Interviewer: What is the target?

Designer: A protein from Patellogastropoda, the true limpets, containing a ribosomal protein L7Ae/L30e/S12e/Gadd45 domain. The sequence may cover only that domain.

Interviewer: The target reads: MTLEEVCECNAMDANEKKFVNIGRVTAEIVWQSLEKGRLWCGGYELANLIKSTDNLMFCLLPEVPDSNVTASIEHTLIQAICWENNIRILRVNNRESLSKLLCGRHRKKNKNENSQKVSCVLLEYPHGKLSTEESEVYDFYKWIKVTGQSSSRIIQLPV

The starting minibinder, 64 residues long, reads: NNDDKEEEKKEFLIALKEILKIIIEIRKKLEESEGSDEEKKEIRKEFKKLIYMFFEMFLKLKKQ

Predicted structure:
């Protein structure tokens, strides 16, 4: 047994390695959803969307500091709404990164007037099969659920 | 005056945050309890109404 073999025994398990790029894959499904008109910015639109559809696959919910009481209340309410409506929550690192993701690739002027108030992003199911990237994010979600990491695993978005 | 109103609003939001945490914790414990499926369905329905009410109230407070 060499020192390198001992280090390999301490390496990440197969799922940790499989999902090392989950941030970039998540960004890709956001862009795919934008292009297909399947993306909603949360807050005001969440209440209306839930009334008009049950076709929501994911909620990307950015972490907020506890010191921001208003944002903390909003974060908690969105989690509760998603929980009660069986919408899968993916926790992402922060609102700034999520907002930059929405603006960085999407240069068209079809933003909501409230795109700067990104409290969450809701993604609808595609009409057909999931893309490769959507399947990968779904597999990630299942892995964090099965391993009890749903409250602790935060996706780091590329910005 | 305006400073007093802002301090009252801040205190209210802090209290609301704590109340909401308690309500959600109670909901989680009720889901784990030995109630029948019918009892749990009714609890989910009532909690859903409550959460939507809090969300609508929060949106009104944000606009102020």
């Amino acid at each position: 047994m060499t020192l390198e073999e001992v280090c390999e025994c301490n390496a990440m398990d197969a799922n940790e390695k499989k999902f090392v790029n989950i941030g970039r894959v998540t960004a890709e499904i956001v862009w795919q959803s934008l292009e297909k008109g399947r993306l909603w910015c949360g807050g005001y639109e969440l209440a209306n969307l839930i009334k008009s559809t049950d076709n929501l696959m994911f909620c990307l919910l950015p972490e907020v500091p506890d010191s921001n009481v208003t944002a903390s209340i909003e974060h908690t309410l969105i989690q509760a709404i998603c929980w009660e409506n069986n919408i899968r929550i993916l926790r992402v690192n922060n609102r700034e990164s999520l907002s930059k993701l929405l603006c960085g690739r999407h240069r068209k002027k079809n933003k909501n007037e409230n795109s700067q108030k990104v409290s969450c992003v809701l993604l609808e199911y595609p009409h057909g099969k999931l893309s490769t990237e959507e399947s990968e994010v779904y597999d990630f979600y299942k892995w964090i659920k099965v391993t009890g990491q749903s409250s602790s695993r935060i996706i780091q978005l590329p910005v | 005056n305006n400073d007093d109103k802002e301090e009252e609003k801040k205190e209210f939001l802090i209290a609301l945050k704590e109340i909401l945490k308690i309500i959600i914790e109670i909901r989680k414990k009720l889901e784990e309890s030995e109630g029948s499926d019918e009892e749990k369905k009714e609890i989910r329905k009532e909690f859903k109404k409550l959460i939507y009410m809090f969300f609508e109230m929060f949106l009104k407070l944000k606009k102020q």

Where is the site?

Designer: Mostly on the target's helices. V69, I73, L77, A80 and I81 form a hydrophobic strip, with G43, Y44, A47 and I50 alongside and polar K51, E74, E84 and N85 around it. The binder lays two helices against this surface. Every structure and binding effect here is computed, not measured.

Interviewer: Each candidate changes the binder's best version so far, the template. Take L to I at position 16, L to A at 20 and I to M at 51. Is affinity gained or lost?

Designer: A large loss is predicted. I16 lets go of target I73, A20 only grazes L77, and M51 keeps A80 but loses I81. All three loosen their hold on the hydrophobic strip, which probably explains it.

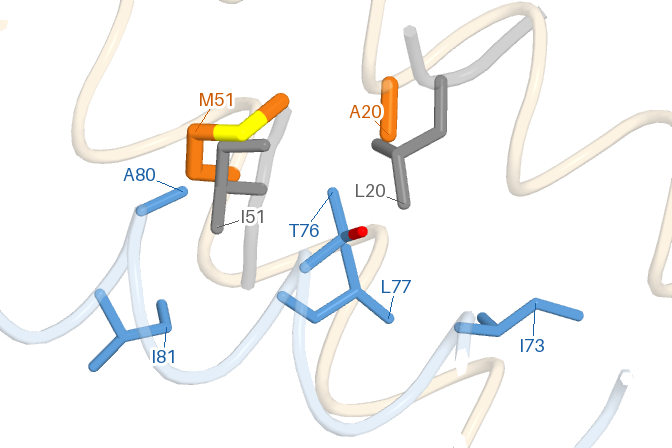
I to M at 51 and L to A at 20 near I73, L77 and I81, with old side chains gray, new ones orange and target residues blue. In every panel, a dashed line is a polar contact in that particular model; the text goes by what most predictions agree on, which may be fewer bonds.

Interviewer: Do Y to N at position 52, F to Q at 55 and F to Y at 58 improve affinity?

Designer: No, predicted affinity drops. N52 and Q55 hydrogen-bond to target K51, and Y58 to E74, but packing on the target's A47 and I50 disappears. The new bonds apparently cannot repay the lost hydrophobic burial.

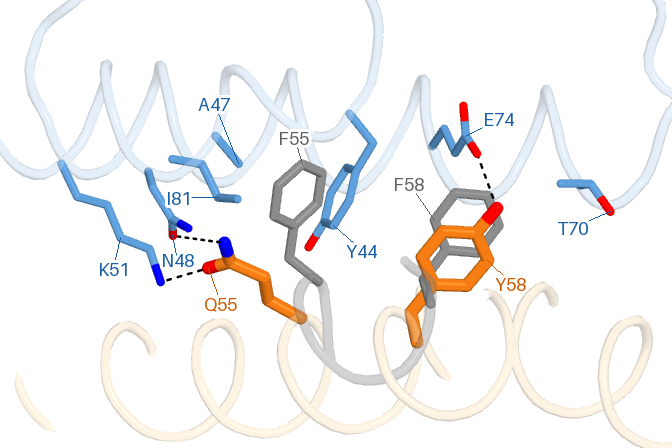
F to Q at 55 and F to Y at 58, with target A47, K51 and E74.

Interviewer: Do L to R at position 16, F to I at 47 and I to D at 51 weaken binding?

Designer: Yes, greatly, in the prediction, and no reliable bound arrangement emerges. Charges replace side chains that touched target I73, A80 and I81. Burying a charge without a partner is costly, a plausible cause.

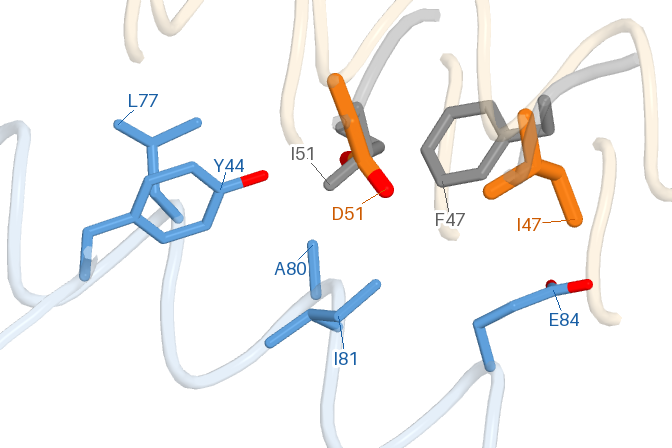
I to D at 51 and F to I at 47, with target A80, I81 and E84.

Interviewer: F to K at position 47, K to N at 48 and F to N at 58: gain or loss?

Designer: A large predicted loss, with the binder's placement uncertain. In the template, F47 lies against target E84, K48 hydrogen-bonds to N85, and F58 spans T70, I73, E74 and L77. Small, polar asparagine seems a poor substitute for that broad ring.

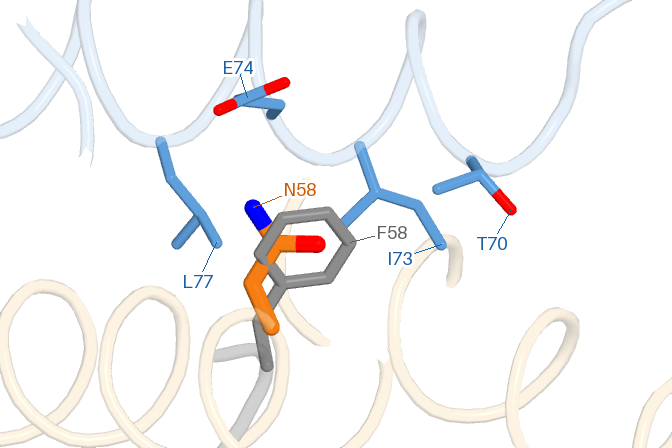
F to N at 58, overlaid on the template's pose, with target T70, I73, E74 and L77.

Interviewer: Does affinity improve with L to W at position 13, E to D at 39 and I to L at 51?

Designer: Yes, predicted affinity improves, and all three enter the template. L13 touched only target I73, while the larger W13 also reaches V69 and T70. L51 keeps A80 and I81, and D39 makes no lasting contact. Broader packing may outweigh the hydrogen bonds that binder K17 and K48 give up, though no change is isolated.

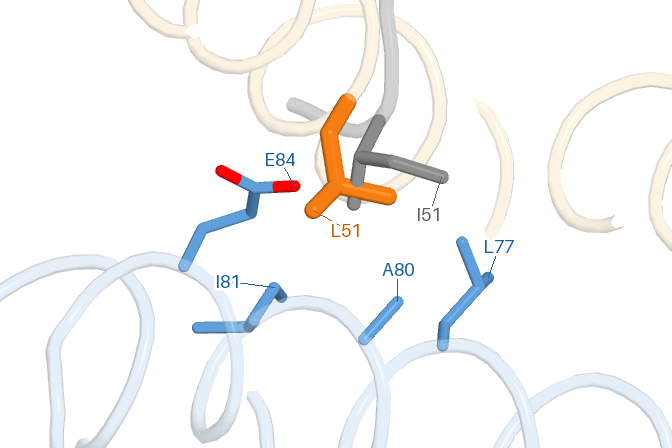
I to L at 51, with target L77, A80 and I81.

Interviewer: Is binding weaker with W to N at position 13, F to V at 47 and K to Q at 62?

Designer: Yes, it is predicted to be much weaker. N13 retains only target I73, V47 hardly reaches E84, and Q62 loses the salt bridge to E74. Binder I14 and K17 also leave target V69, suggesting that this end of the first helix loosens.

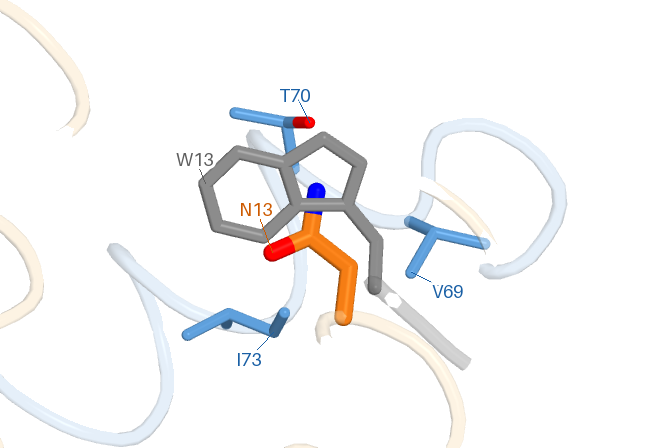
W to N at 13, with target V69, T70 and I73.

Interviewer: Which way does affinity go with K to L at position 17, Y to F at 52 and F to Y at 54?

Designer: Neither way, by the prediction, so the template stays. L17 still lies on target V69 and I73, F52 moves to A47 and K51, and Y54 keeps L77. Hydrogen bonds to target S72 and N85 vanish, so they look dispensable.

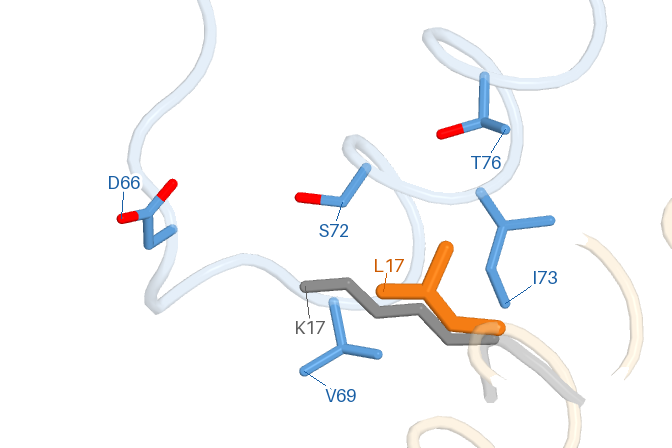
K to L at 17, with target V69, S72 and I73.

Interviewer: Do W to N at position 13, F to L at 55 and K to A at 63 raise affinity?

Designer: No, computed affinity falls sharply. N13 again loses target V69 and T70, L55 keeps just A47 and I81 from the ring's wide footprint, and A63 leaves Y44. Two heavy losses now share N13, which makes it a suspect.

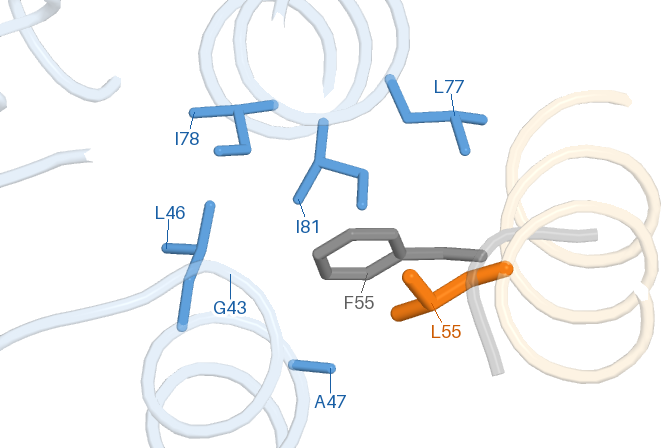
F to L at 55, with target A47, L77 and I81.

Interviewer: Do I to M at position 14, K to A at 17 and K to M at 28 make a weaker binder?

Designer: Not weaker, just about equivalent in the prediction, and none is kept. M14 holds target V69 and M28 holds W83, as their predecessors did. A17 touches only I73, so the long lysine seems unnecessary there.

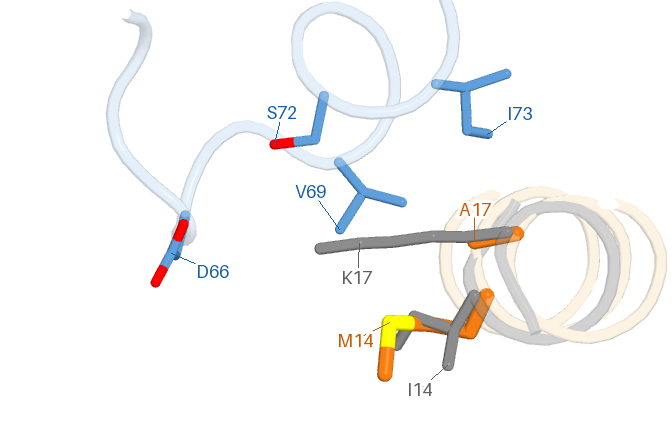
K to A at 17 and I to M at 14, with target V69, S72 and I73.

Interviewer: Y to L at position 52, F to L at 55 and K to Q at 62: is affinity lost or gained?

Designer: A gain is predicted, and this candidate becomes the template. L52 sits on target A47 and I50, L55 covers G43, L77 and I81, and Q62 gives up the E74 salt bridge. Binder R44 now hydrogen-bonds to the backbone of target W83 and E84. Smaller side chains may let the helix settle differently. L55 and Q62 each appeared in a heavy loss, which points further toward N13 there.

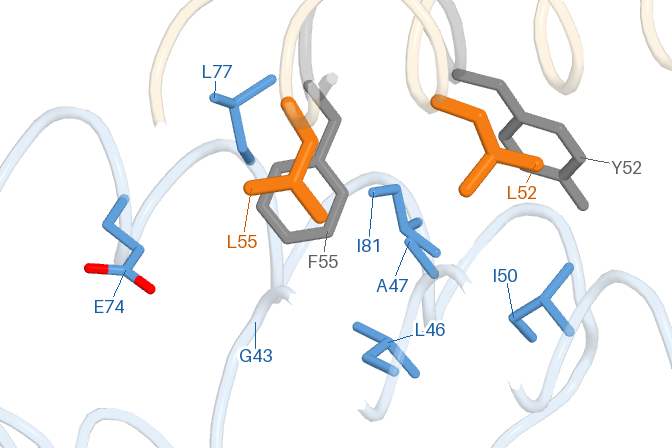
F to L at 55 and Y to L at 52, with target G43, A47, I50 and L77.

Interviewer: Is affinity improved by F to W at position 47, L to I at 55 and F to M at 58?

Designer: No, predicted affinity drops steeply. W47 only brushes target E84, I55 loses I81, and M58 loses T70 and L77. Binder R44's backbone bonds go too. All three stay hydrophobic, so shape evidently matters as well.

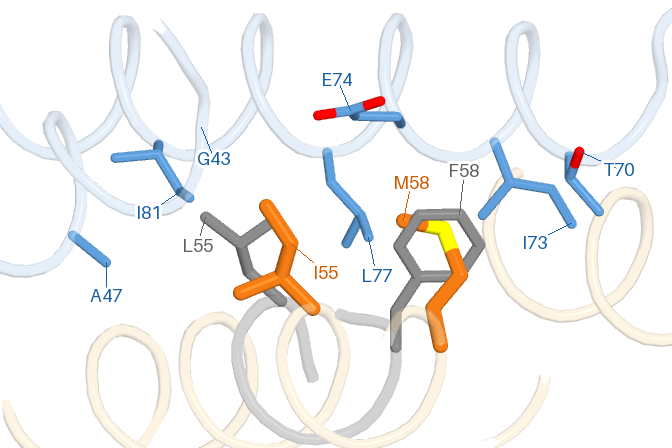
L to I at 55 and F to M at 58, with target T70, L77 and I81.

Interviewer: Do F to G at position 54, F to E at 58 and Q to M at 62 weaken it?

Designer: Yes, the modelled binding is weaker. M62 settles on target T70, but G54 nearly loses L77, and E58 puts a negative charge beside target E74. Repulsion and two missing rings probably contribute.

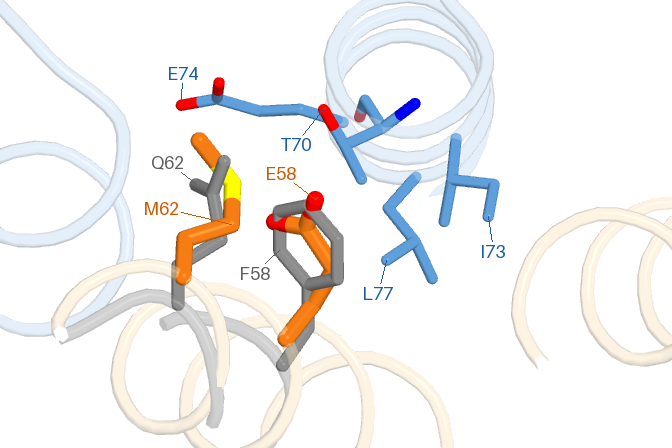
F to E at 58 and Q to M at 62, with target T70, I73 and E74.

Interviewer: Do K to S at position 17, R to M at 27 and F to I at 47 gain or lose affinity?

Designer: They are predicted to lose it. S17 keeps only target I73, M27 swaps the E84 salt bridge for packing, and I47 scarcely meets E84. Since alanine was tolerated at 17, the trouble more likely lies around target E84.

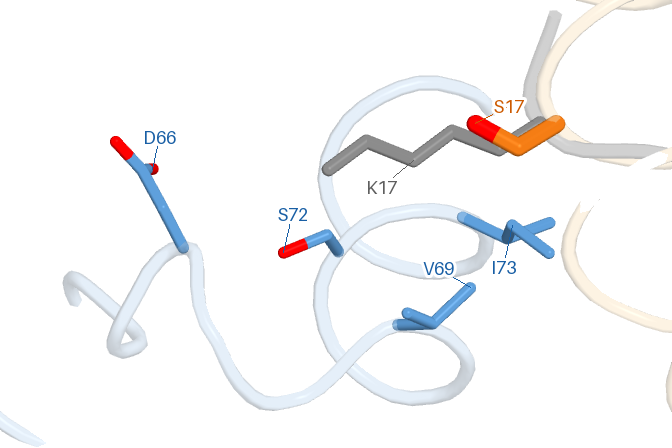
K to S at 17, with target V69, S72 and I73.

Interviewer: Does affinity rise with W to V at position 13, K to R at 48 and L to M at 51?

Designer: No, a large drop is predicted. V13 trades target T70 for I73, R48 loses N85, and M51 retains A80 and I81. Those modest shifts don't fully explain it, though binder I14 again leaves target V69 when the tryptophan goes.

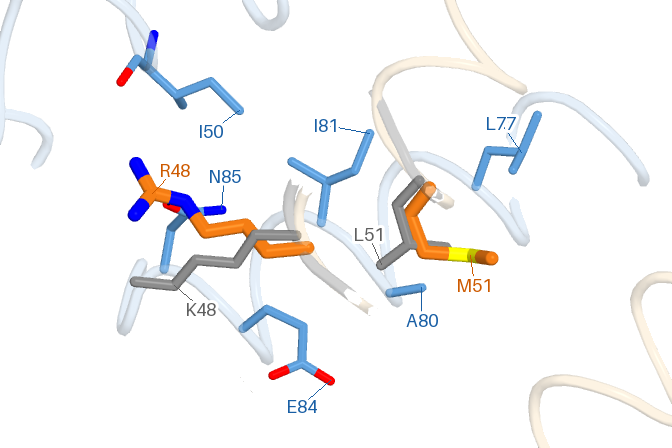
L to M at 51 and K to R at 48, with target A80, I81 and N85.

Interviewer: Is the binder weaker with R to W at position 44, L to M at 55 and F to I at 58?

Designer: Yes, far weaker in the prediction, and it shifts on the target. W44 packs on target Q79, A80 and W83, abandoning arginine's polar bonds to W83, E84 and N86. M55 moves toward target I73 and E74, while I58 makes only glancing contact. The second helix seems to lose its footing.

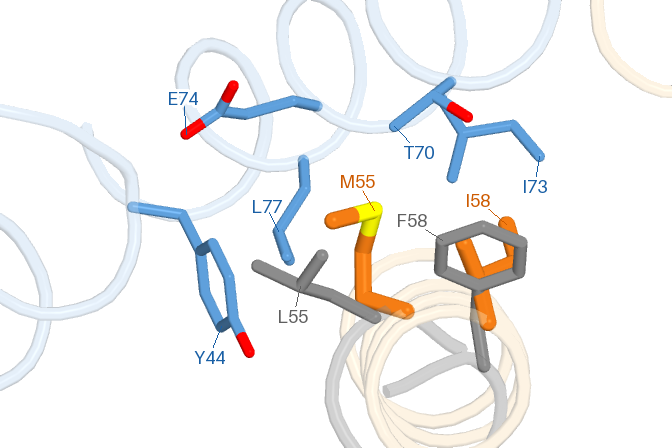
L to M at 55 and F to I at 58, with the template overlaid on the new pose, near target I73, E74 and L77.

Interviewer: L to D at position 20, L to F at 51 and F to Y at 54: gain or loss?

Designer: A large computed loss, with no trustworthy placement. L20 covered target I73, T76 and L77, an unwelcoming spot for a charge, and F51 may crowd A80 and I81. Y54 was tolerated earlier, so it is less suspect.

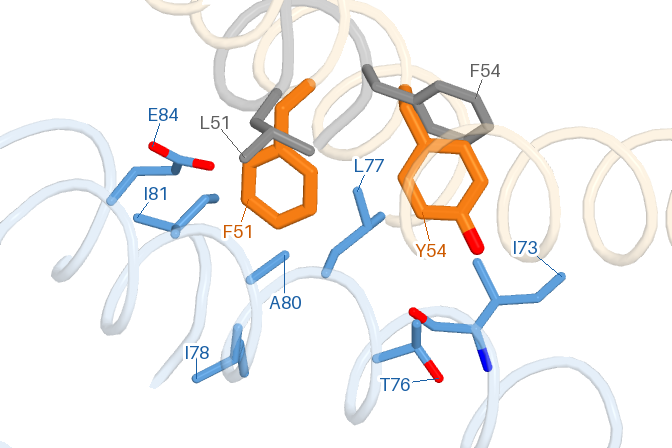
L to F at 51 and F to Y at 54, overlaid on the template's pose, with target L77, A80 and I81.

Interviewer: Do R to Q at position 27, L to I at 52 and E to Q at 56 improve affinity?

Designer: No, predicted affinity is about steady, and the template stands. I52 keeps target A47 and I50 and adds I81. Salt bridges to target E84 and K51 disappear, as do binder R44's backbone bonds, so none appears essential.

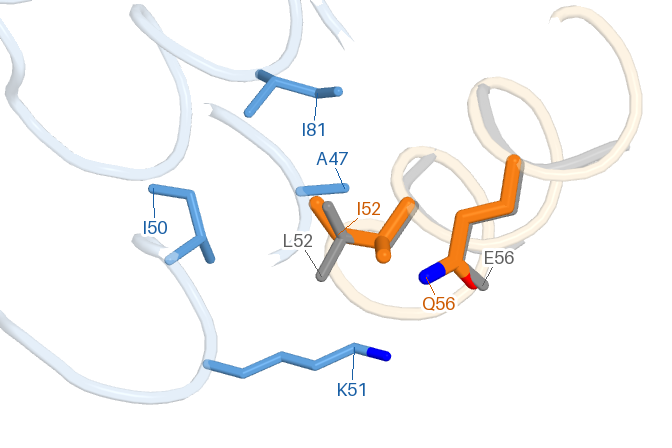
L to I at 52 and E to Q at 56, with target A47, I50, K51 and I81.

Interviewer: Do K to E at position 17, L to Y at 20 and R to F at 27 weaken binding?

Designer: Yes, the prediction is much weaker, with no dependable bound structure. Positions 17 and 27 have accepted other changes, so my guess is that tyrosine is too bulky where leucine met target I73, T76 and L77.

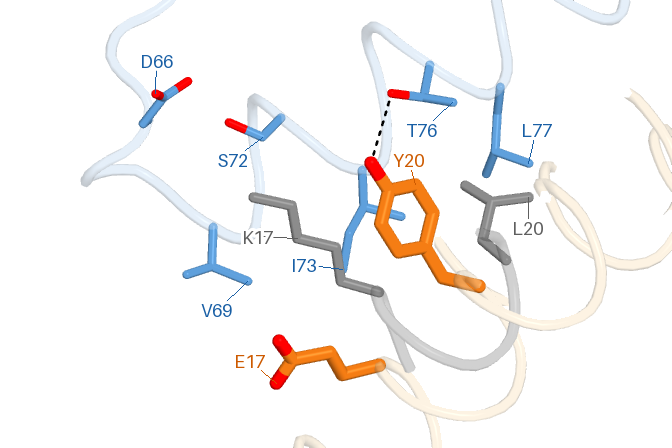
L to Y at 20 and K to E at 17, with target I73, T76 and L77.

Interviewer: And is affinity gained or lost with L to I at position 20, K to Q at 48 and F to M at 54?

Designer: Neither, as predicted, so none is adopted. I20 narrows its contact to target L77, M54 keeps L77, and Q48 hydrogen-bonds to E84's backbone and N85. Keeping that leucine covered may be enough.

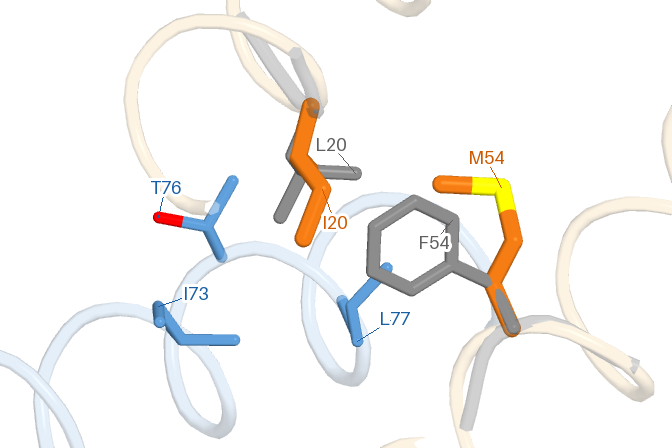
L to I at 20 and F to M at 54, with target I73, T76 and L77.

Interviewer: Which design is best overall?

Designer: The template carrying W13, D39, L51, L52, L55 and Q62. It is predicted to bind far better than the start, with a confidently modelled interface. It reads: NNDDKEEEKKEFWIALKEILKIIIEIRKKLEESEGSDEDKKEIRKEFKKLLLMFLEMFLKLQKQ

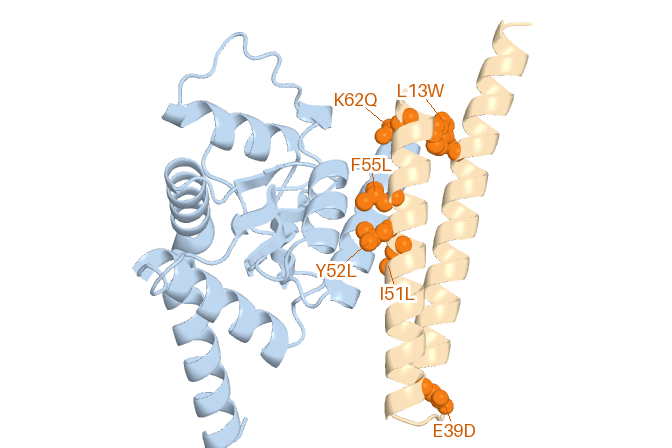
The final complex, with the target pale blue, the binder pale orange and side chains differing from the start as orange spheres.

Interviewer: What does this target want from a binder?

Designer: The predictions favor well-fitted hydrophobic cover along its strip, though changes came in groups, so single preferences are inferred. That means tryptophan at binder position 13 over target V69 and T70, leucine or isoleucine at 20 over L77, and leucine at 51 over A80 and I81. Leucine at 55 and leucine or isoleucine at 52 suit the patch around target G43, A47 and I50.

They also favor keeping the binder's F47 against target E84 and F58 across T70, I73, E74 and L77, since every candidate replacing either does worse. Binder R44 supplies polar bonds near target E84, but individual salt bridges and hydrogen bonds look negotiable, and positions 17, 27 and 54 allow some variety. The predictions disfavor charges on the strip, an acid beside target E74, small replacements for W13, and aromatic rings at 20 or 51.